# Side-chain replacements in a nanobody against a Nocardia resolvase HTH domain-containing protein

Target, a resolvase HTH domain-containing protein from Nocardia: MVNAYRGGTSTNQLCERYGLSKGGLLKILQEHGVQMRNQPMTEEEIDRAERLYGEGQSLNAVARTVGKAKGSVWKALRERGIDMR

Starting nanobody, numbered sequentially like the target: QVQLVETGGGLVQAGGSLRLSCAASGNIRRFYERGWYRQAPGKQRELVAAIRAYGKIRYADSVQGRFTISRDNAKNAVYLQMNSLTPEDTAVYFCNAVRRRAGRGYTYTNYWGQGTQVTVSS

Folding the sequences together gives this model.
Amino acid sequence: MVNAYRGGTSTNQLCERYGLSKGGLLKILQEHGVQMRNQPMTEEEIDRAERLYGEGQSLNAVARTVGKAKGSVWKALRERGIDMR
Amino acid sequence: QVQLVETGGGLVQAGGSLRLSCAASGNIRRFYERGWYRQAPGKQRELVAAIRAYGKIRYADSVQGRFTISRDNAKNAVYLQMNSLTPEDTAVYFCNAVRRRAGRGYTYTNYWGQGTQVTVSS
């Protein structure tokens, strides 16, 4: 299951294959340390982005470090109430 | 640049309720934190309730379960619903807004309203 997900099999296909709800599948993948594709930033990722940006790193550099799109980082920091550079 | 205006204070009997409102005007639309503080005679100003931009809420222990902070982002307003009031809640209540600016590090600017008197009679 984990190897199939990492190989590109969709969550819908895995739910059908293994007879799981979407929430059940996501919990199992999370328990095995799998980073989900197209997931929102976690609180820990946003906290890290917040620290790096506050230390003076560019948005591009922060995005590369946390492994997220620049637009996602910008939106997450703005939602934290940061008046951006 | 930012003006905060409190309304809704007044005199109420113990056990009663009041709802405070705070509107923010000016050119700042996104705050890191909005909150309510109070100052009773002879005491220091203390936090009552605060809400972060992303929704996390904090209450002073003395008001937990009786007071509720909420906001309306479209109106740039925050509210404090105060229930089960006691004479110990008598104070001037101040609206607070915190701006967090990114630059070389983060800088924080606090904005304060003029305060609204809340008096709870026995």
């Amino acid at each position: 299951m984990v190897n199939a997900y990492r190989g590109g099999t969709s969550t819908n296909q895995l739910c059908e294959r293994y007879g799981l709800s979407k929430g059940g599948l996501l919990k199992i993948l999370q328990e095995h340390g799998v980073q989900m594709r197209n997931q929102p930033m976690t609180e820990e990722e946003i906290d890290r982005a917040e620290r790096l940006y506050g230390e003076g790193q560019s948005l591009n550099a922060v995005a590369r470090t946390v492994g997220k799109a620049k637009g996602s980082v910008w939106k997450a920091l703005r939602e934290r109430g940061i008046d951006m550079r | 640049q930012v003006q905060l205006v409190e309304t809704g204070g007044g005199l109420v009997q113990a056990g009663g309720s009041l709802r405070l409102s705070c509107a923010a005007s000016g050119n700042i639309r996104r705050f890191y934190e909005r909150g309510w503080y109070r100052q009773a005679p002879g005491k220091q100003r203390e936090l009552v309730a605060a809400i972060r931009a992303y929704g996390k809420i904090r209450y002073a222990d003395s008001v937990q379960g009786r007071f509720t902070i909420s906001r309306d982002n479209a109106k740039n307003a925050v509210y404090l619903q105060m229930n089960s009031l006691t004479p110990e809640d008598t104070a001037v209540y101040f609206c607070n807004a915190v701006r967090r600016r990114a630059g070389r590090g983060y800088t924080y600017t606090n904005y304060w309203g003029q305060g609204t008197q809340v008096t709870v009679s026995s």

All structures and outcomes described here were predicted by computer, and none was measured in an experiment.

## A53Q

The first design replaced A53 in the binder's CDR2, which rested against target R80, with glutamine. The modelled interaction was essentially unchanged, so the starting nanobody remained the parent sequence. Glutamine reached target E79 and G81 as well as R80, but the wider contact apparently added little.

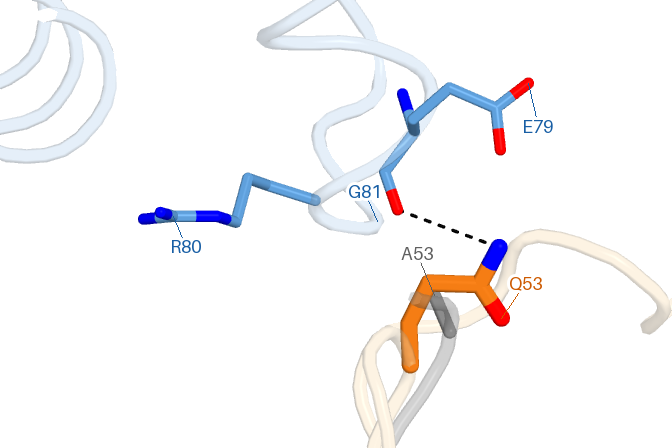
A53Q beside target E79, R80 and G81, with the old side chain in gray, the new one in orange and target residues in blue. In every panel, a dashed line is a polar contact in that particular model; the discussion ignores those that don't recur across predictions.

## R101K

Binder R101, in CDR3, lay against target D83 and was changed to lysine. This design was expected to bind about as well as the parent sequence and was not kept. Lysine preserved both the positive charge and the contact, suggesting that arginine's guanidinium group had no special role here.

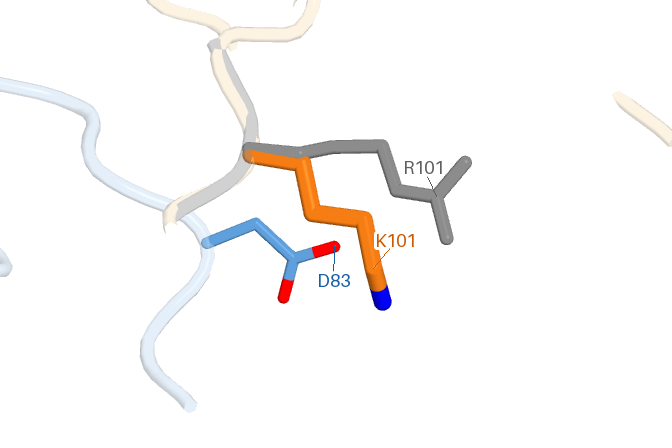
R101K and target D83.

## R30H

In CDR1, histidine replaced binder R30, which touched target R78 and brought like charges close together. The modelled interaction got stronger, and the design became the parent sequence. H30 still leaned on R78. Because histidine is mostly uncharged at neutral pH, it may have relieved repulsion in this setting.

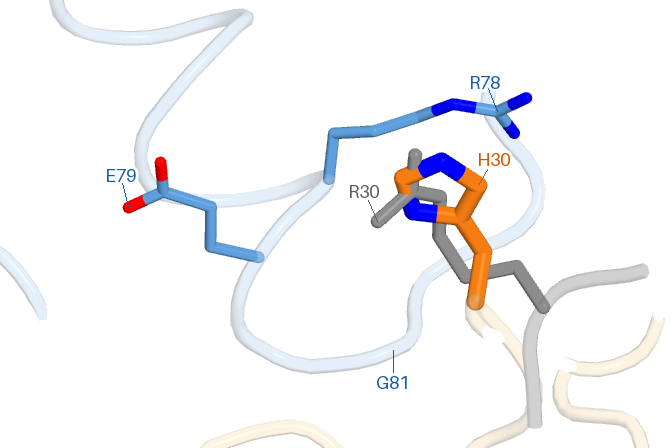
R30H with target R78, E79 and G81.

## R100M

Binder R100, in CDR3, formed a salt bridge with target E50, hydrogen-bonded to the R80 backbone and touched I82, while its main chain paired with that of D83. With methionine in its place, the design was expected to be a stronger binder, and R100M was carried forward.

M100 kept the I82 contact and the main-chain pairing. Target E50 found new partners, a hydrogen bond from binder Y32 and a salt bridge from binder R52, although R52 also came near the like-charged target R80. Binder G103 lost a hydrogen bond to target R85. A nonpolar chain probably suited I82, while neighbors compensated for the missing charge.

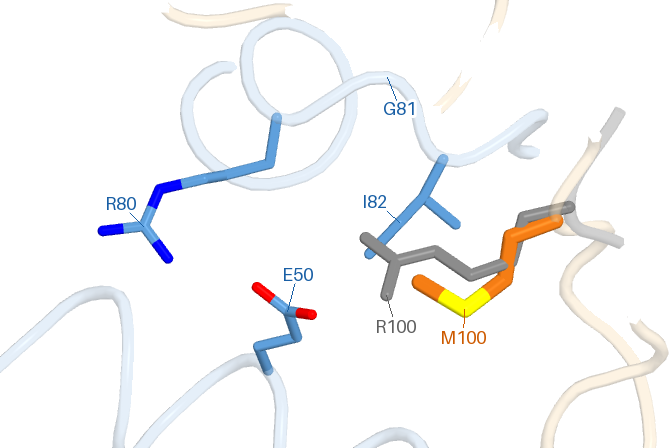
R100M among target E50, R80, G81 and I82.

## A53R

Binder A53, which now only grazed target E79, R80 and G81, was replaced with arginine. Predicted binding held steady, and alanine stayed. R53 lay along E79 and R80 and hydrogen-bonded to the E79 backbone, but the cost of ordering a long, flexible side chain may have offset those contacts.

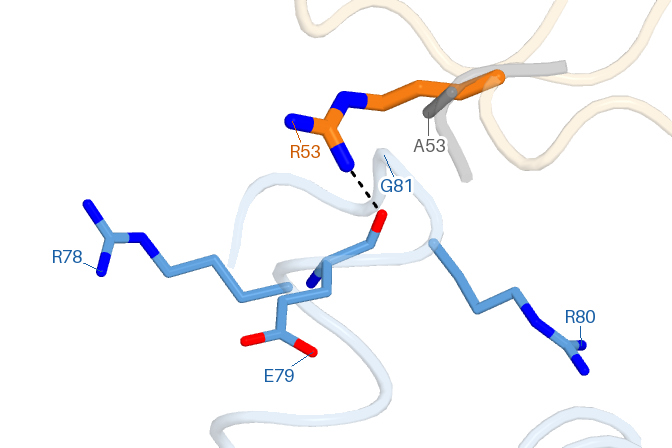
A53R alongside target R78, E79, R80 and G81.

## H30S

Serine was substituted for binder H30, the CDR1 residue resting on target R78. The modelled interaction showed no clear change, and the parent sequence kept histidine. S30 only brushed target G81, so contact with R78 seemed dispensable. Serine, too, placed no positive charge beside that arginine.

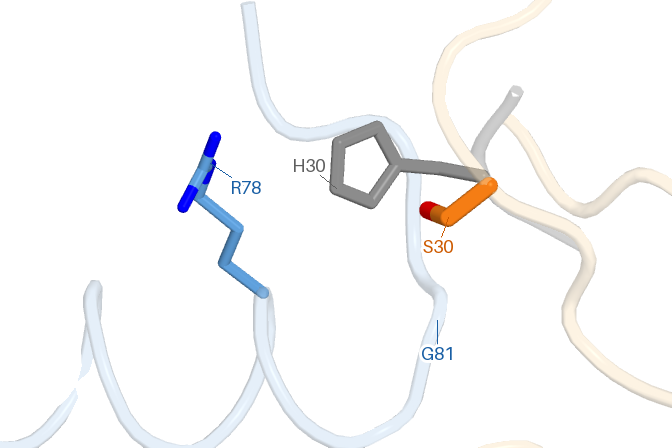
H30S near target R78 and G81.

## Y32R

Binder Y32, in CDR1, hydrogen-bonded to target E50 and sat against E50 and I82. Replacing it with arginine gave a design expected to be a stronger binder, which became the parent sequence.

R32 formed a salt bridge with E50 and a hydrogen bond to the target R80 backbone, and its main chain bonded to that of target G81. Binder R52 gave up both its bridge to E50 and its proximity to R80. The likely advantage was that E50 retained a positive partner without that crowding of like charges.

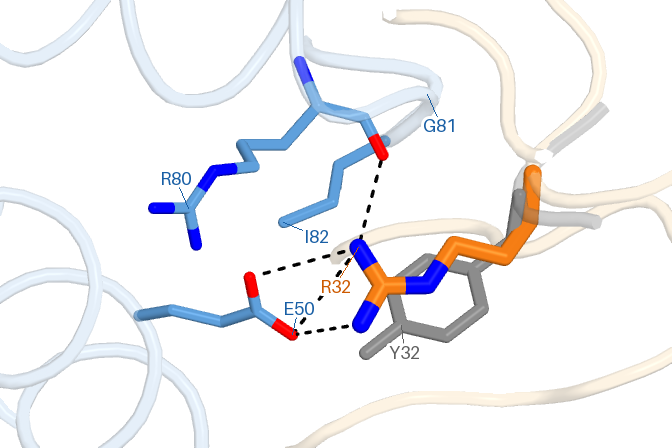
Y32R with target E50, R80, G81 and I82.

## H30R

The next design restored arginine at binder position 30, where histidine now made only glancing contact with target R78 and G81. The modelled interaction was about the same, so H30 remained. R30 again sat near the charge of R78, but it also hydrogen-bonded to that residue's backbone and touched R78, G81 and target I82. These contacts may have balanced the repulsion. Histidine's earlier advantage evidently depended on the surrounding sequence.

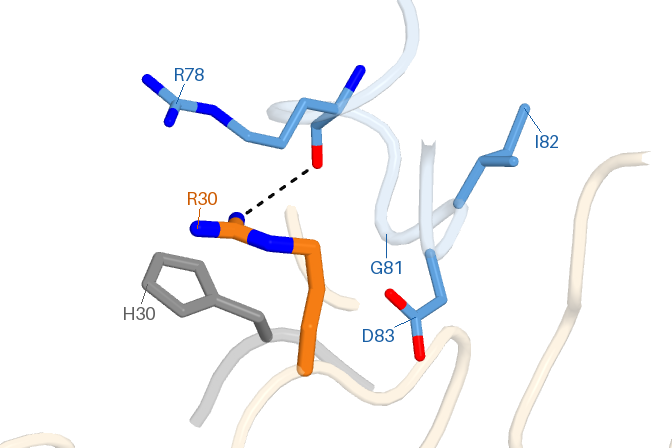
H30R beside target R78, G81, I82 and D83.

## Y106F

Binder Y106, in CDR3, lay against target E50, Y53, G54 and I82 and hydrogen-bonded to the backbone at E50 and G54. Phenylalanine, which lacks only the hydroxyl, took its place. The modelled interaction got weaker, and tyrosine was retained. The ring kept all its neighbors but lost the hydrogen bonds, pointing to the hydroxyl as an anchor on the target helix.

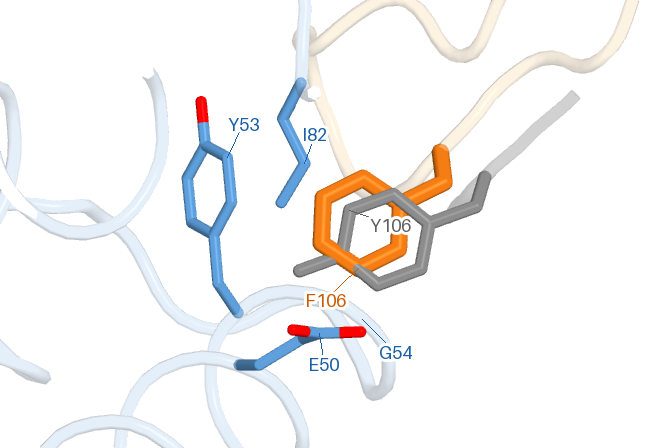
Y106F against target E50, Y53, G54 and I82.

## R99M

Methionine replaced binder R99, the CDR3 residue that formed a salt bridge with target D83. The design was expected to be a weaker binder and was set aside. M99 still touched D83 but could not pair with its charge, so a long side chain alone appeared insufficient.

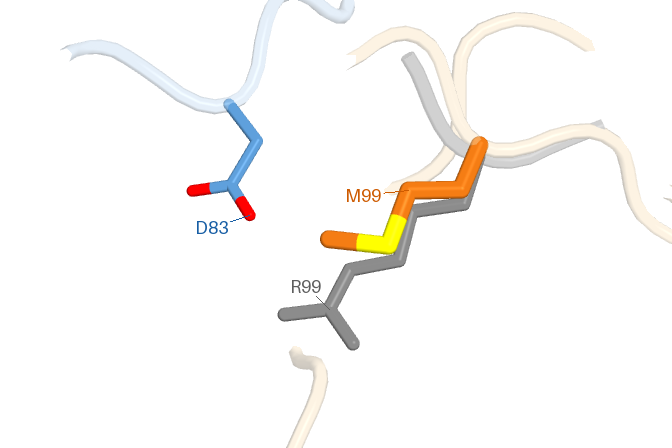
R99M and target D83.

## F31P

Binder F31, in CDR1, had only slight contact with target G81 and was changed to proline. Predicted binding weakened, leaving the parent sequence unchanged. P31 skimmed G81 in the same way, and binder A53 settled against target R80, but binder R32 lost its main-chain hydrogen bond to G81. Proline restricts backbone geometry and may have pulled its neighbor out of line.

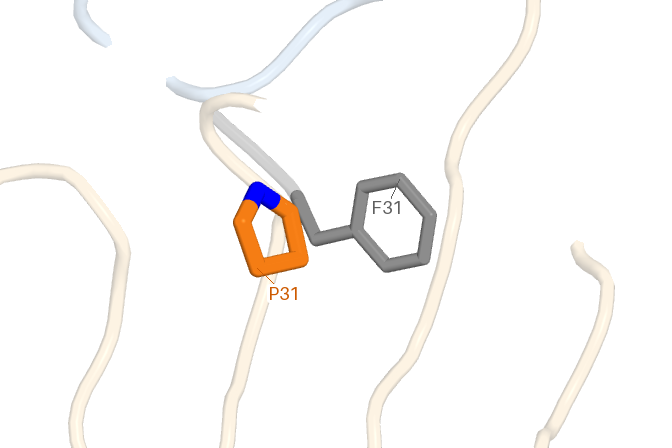
F31P, with the old binder superimposed on the new pose and no target residue near enough to draw.

## R99S

Another design exchanged binder R99, the salt-bridge partner of target D83, for serine. The modelled interaction got weaker, and arginine stayed. S99 made no consistent contact with the target, and the main-chain bond between binder R32 and target G81 also disappeared. Serine probably offered neither the reach nor the charge that D83 favored.

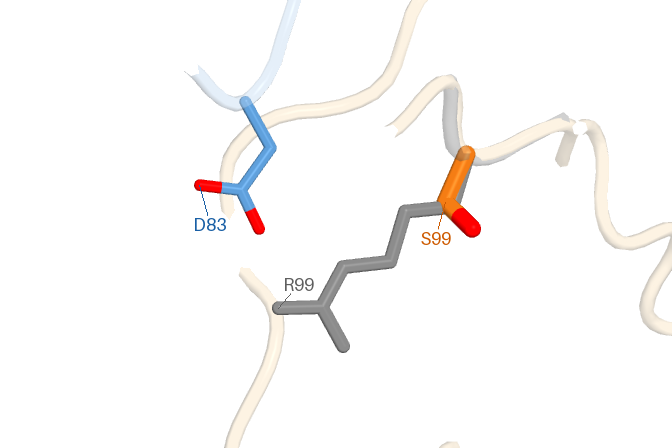
R99S and target D83.

## Y54S

In CDR2, binder Y54 rested on target R80 and was shortened to serine. This design was expected to be neither stronger nor weaker as a binder, and it was not adopted. S54 made only faint contact with target E79 and R80, implying that the aromatic ring had contributed little net benefit.

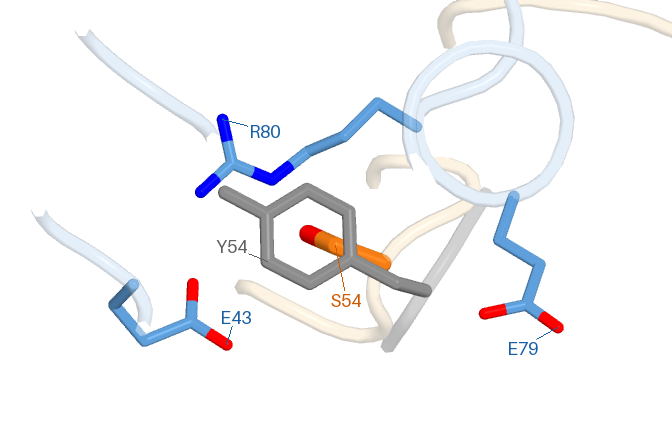
Y54S near target E43, E79 and R80.

## A53E

Glutamate was introduced at binder A53, which lightly touched target E79, R80 and G81. The result was expected to be a weaker binder, so alanine was kept. E53 met R80 and G81 without forming a salt bridge. Since the similarly sized glutamine and the larger arginine had been tolerated, negative charge near target E79 was a likelier cause than bulk.

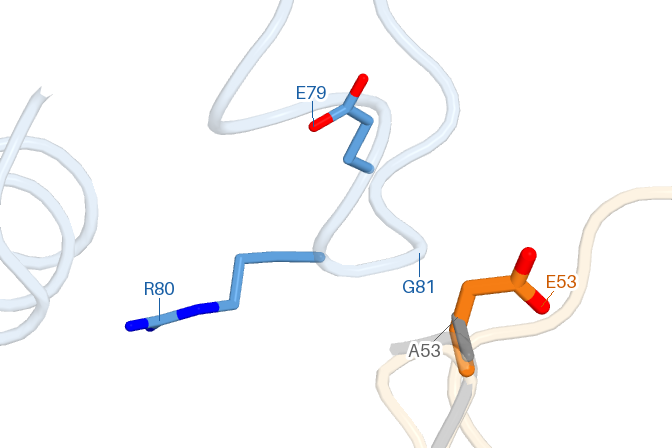
A53E with target E79, R80 and G81.

## R99G

Glycine replaced binder R99, removing the side chain that bridged to target D83. The design was expected to be a much weaker binder and was discarded. The complex could not be modelled reliably, so no new contacts could be assigned. Beyond losing the charge, as methionine and serine had, glycine may have made CDR3 too flexible.

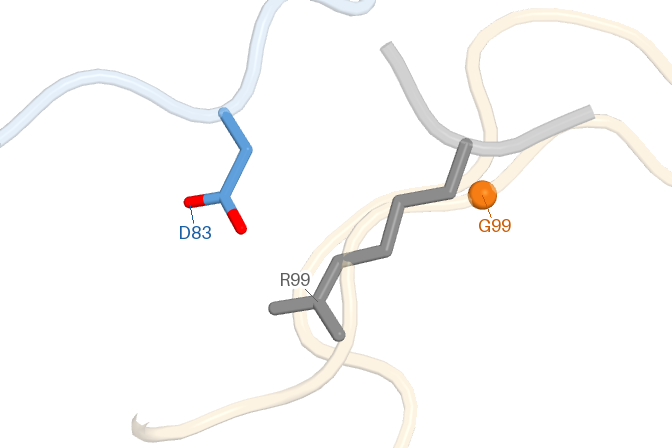
R99G, with the variant overlaid on the earlier design's pose beside target D83.

## Y54E

Binder Y54, lying against target R80, was next changed to glutamate. The modelled interaction got stronger, and this design became the parent sequence. E54 remained against R80, binder M100 gained contact with target E50, and binder R52 again approached the like charge of R80.

No salt bridge from E54 appeared, so the contacts did not fully explain the gain. Given that serine had made no difference, a negative charge near both arginines may have mattered more than removal of the ring.

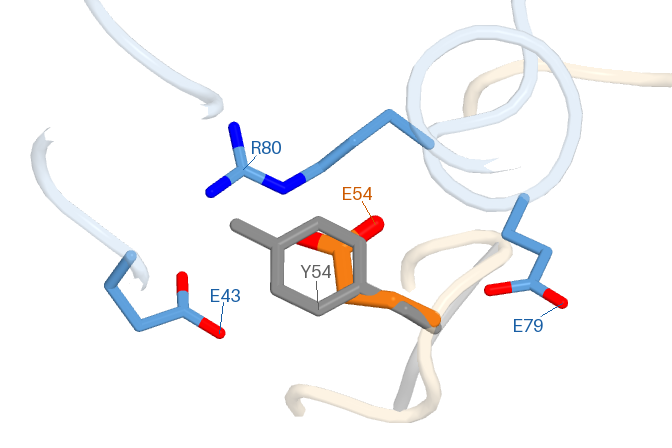
Y54E near target E43, E79 and R80.

## Y106N

Asparagine replaced binder Y106, which touched target E50, Y53, G54 and I82 and hydrogen-bonded to the helix backbone. The modelled interaction became far weaker, and the replacement was not kept. N106 scarcely reached G54, and binder A102 lost contact with target M84. Phenylalanine had given up the hydrogen bonds, but asparagine also gave up the ring's broad contact, which plausibly explained the larger loss.

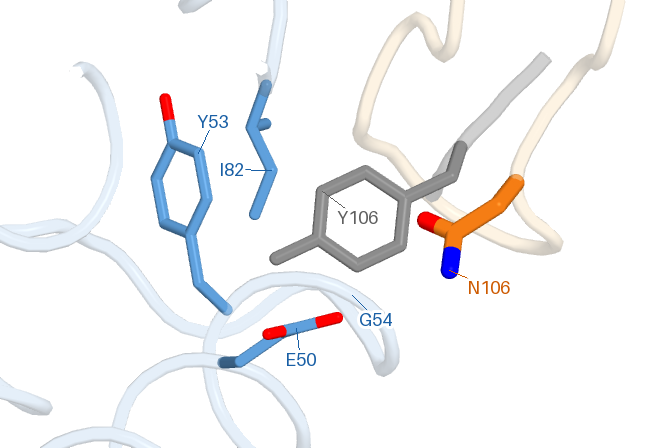
Y106N with target E50, Y53, G54 and I82.

## The resulting design

The best design overall carried R30H, Y32R, Y54E and R100M: QVQLVETGGGLVQAGGSLRLSCAASGNIRHFRERGWYRQAPGKQRELVAAIRAEGKIRYADSVQGRFTISRDNAKNAVYLQMNSLTPEDTAVYFCNAVRMRAGRGYTYTNYWGQGTQVTVSS

It was expected to be a much stronger binder than the starting nanobody, although its interface was predicted with only moderate confidence.

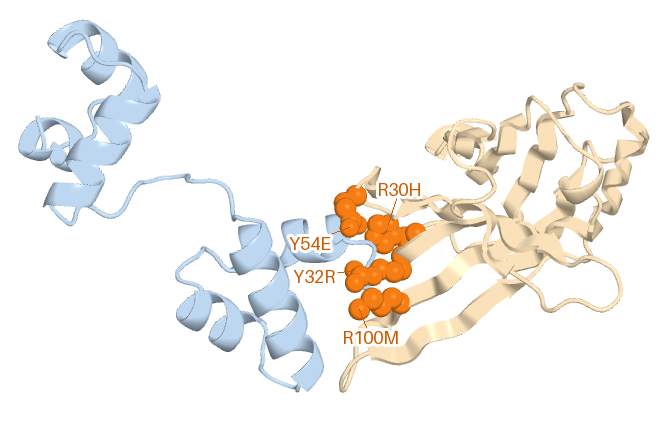
The whole final complex, with the target in pale blue, the binder in pale orange and side chains that differ from the start as orange spheres.

## What the predictions favored against this target

The predictions favored positive partners for target E50 and D83, supplied by arginines at binder positions 32 and 99. They favored tyrosine at binder position 106, with its ring against target E50, Y53, G54 and I82 and its hydroxyl available to the helix backbone. Methionine at binder position 100 suited target I82. Main-chain hydrogen bonds from binder R32 to target G81, and from binder M100 and A102 to target D83, held the target's loop.

Around target R78 to R80, the preferences were looser. Glutamate was favored at binder position 54, beside target R80. Histidine at binder position 30 helped initially, though serine and arginine each matched it later. Binder position 53 accepted alanine, glutamine or arginine, and position 101 accepted arginine or lysine.

The changes to avoid, on these predictions, were glutamate at binder position 53, proline at 31, uncharged residues at 99, especially glycine, and loss of the hydroxyl or, worse, the whole ring at 106.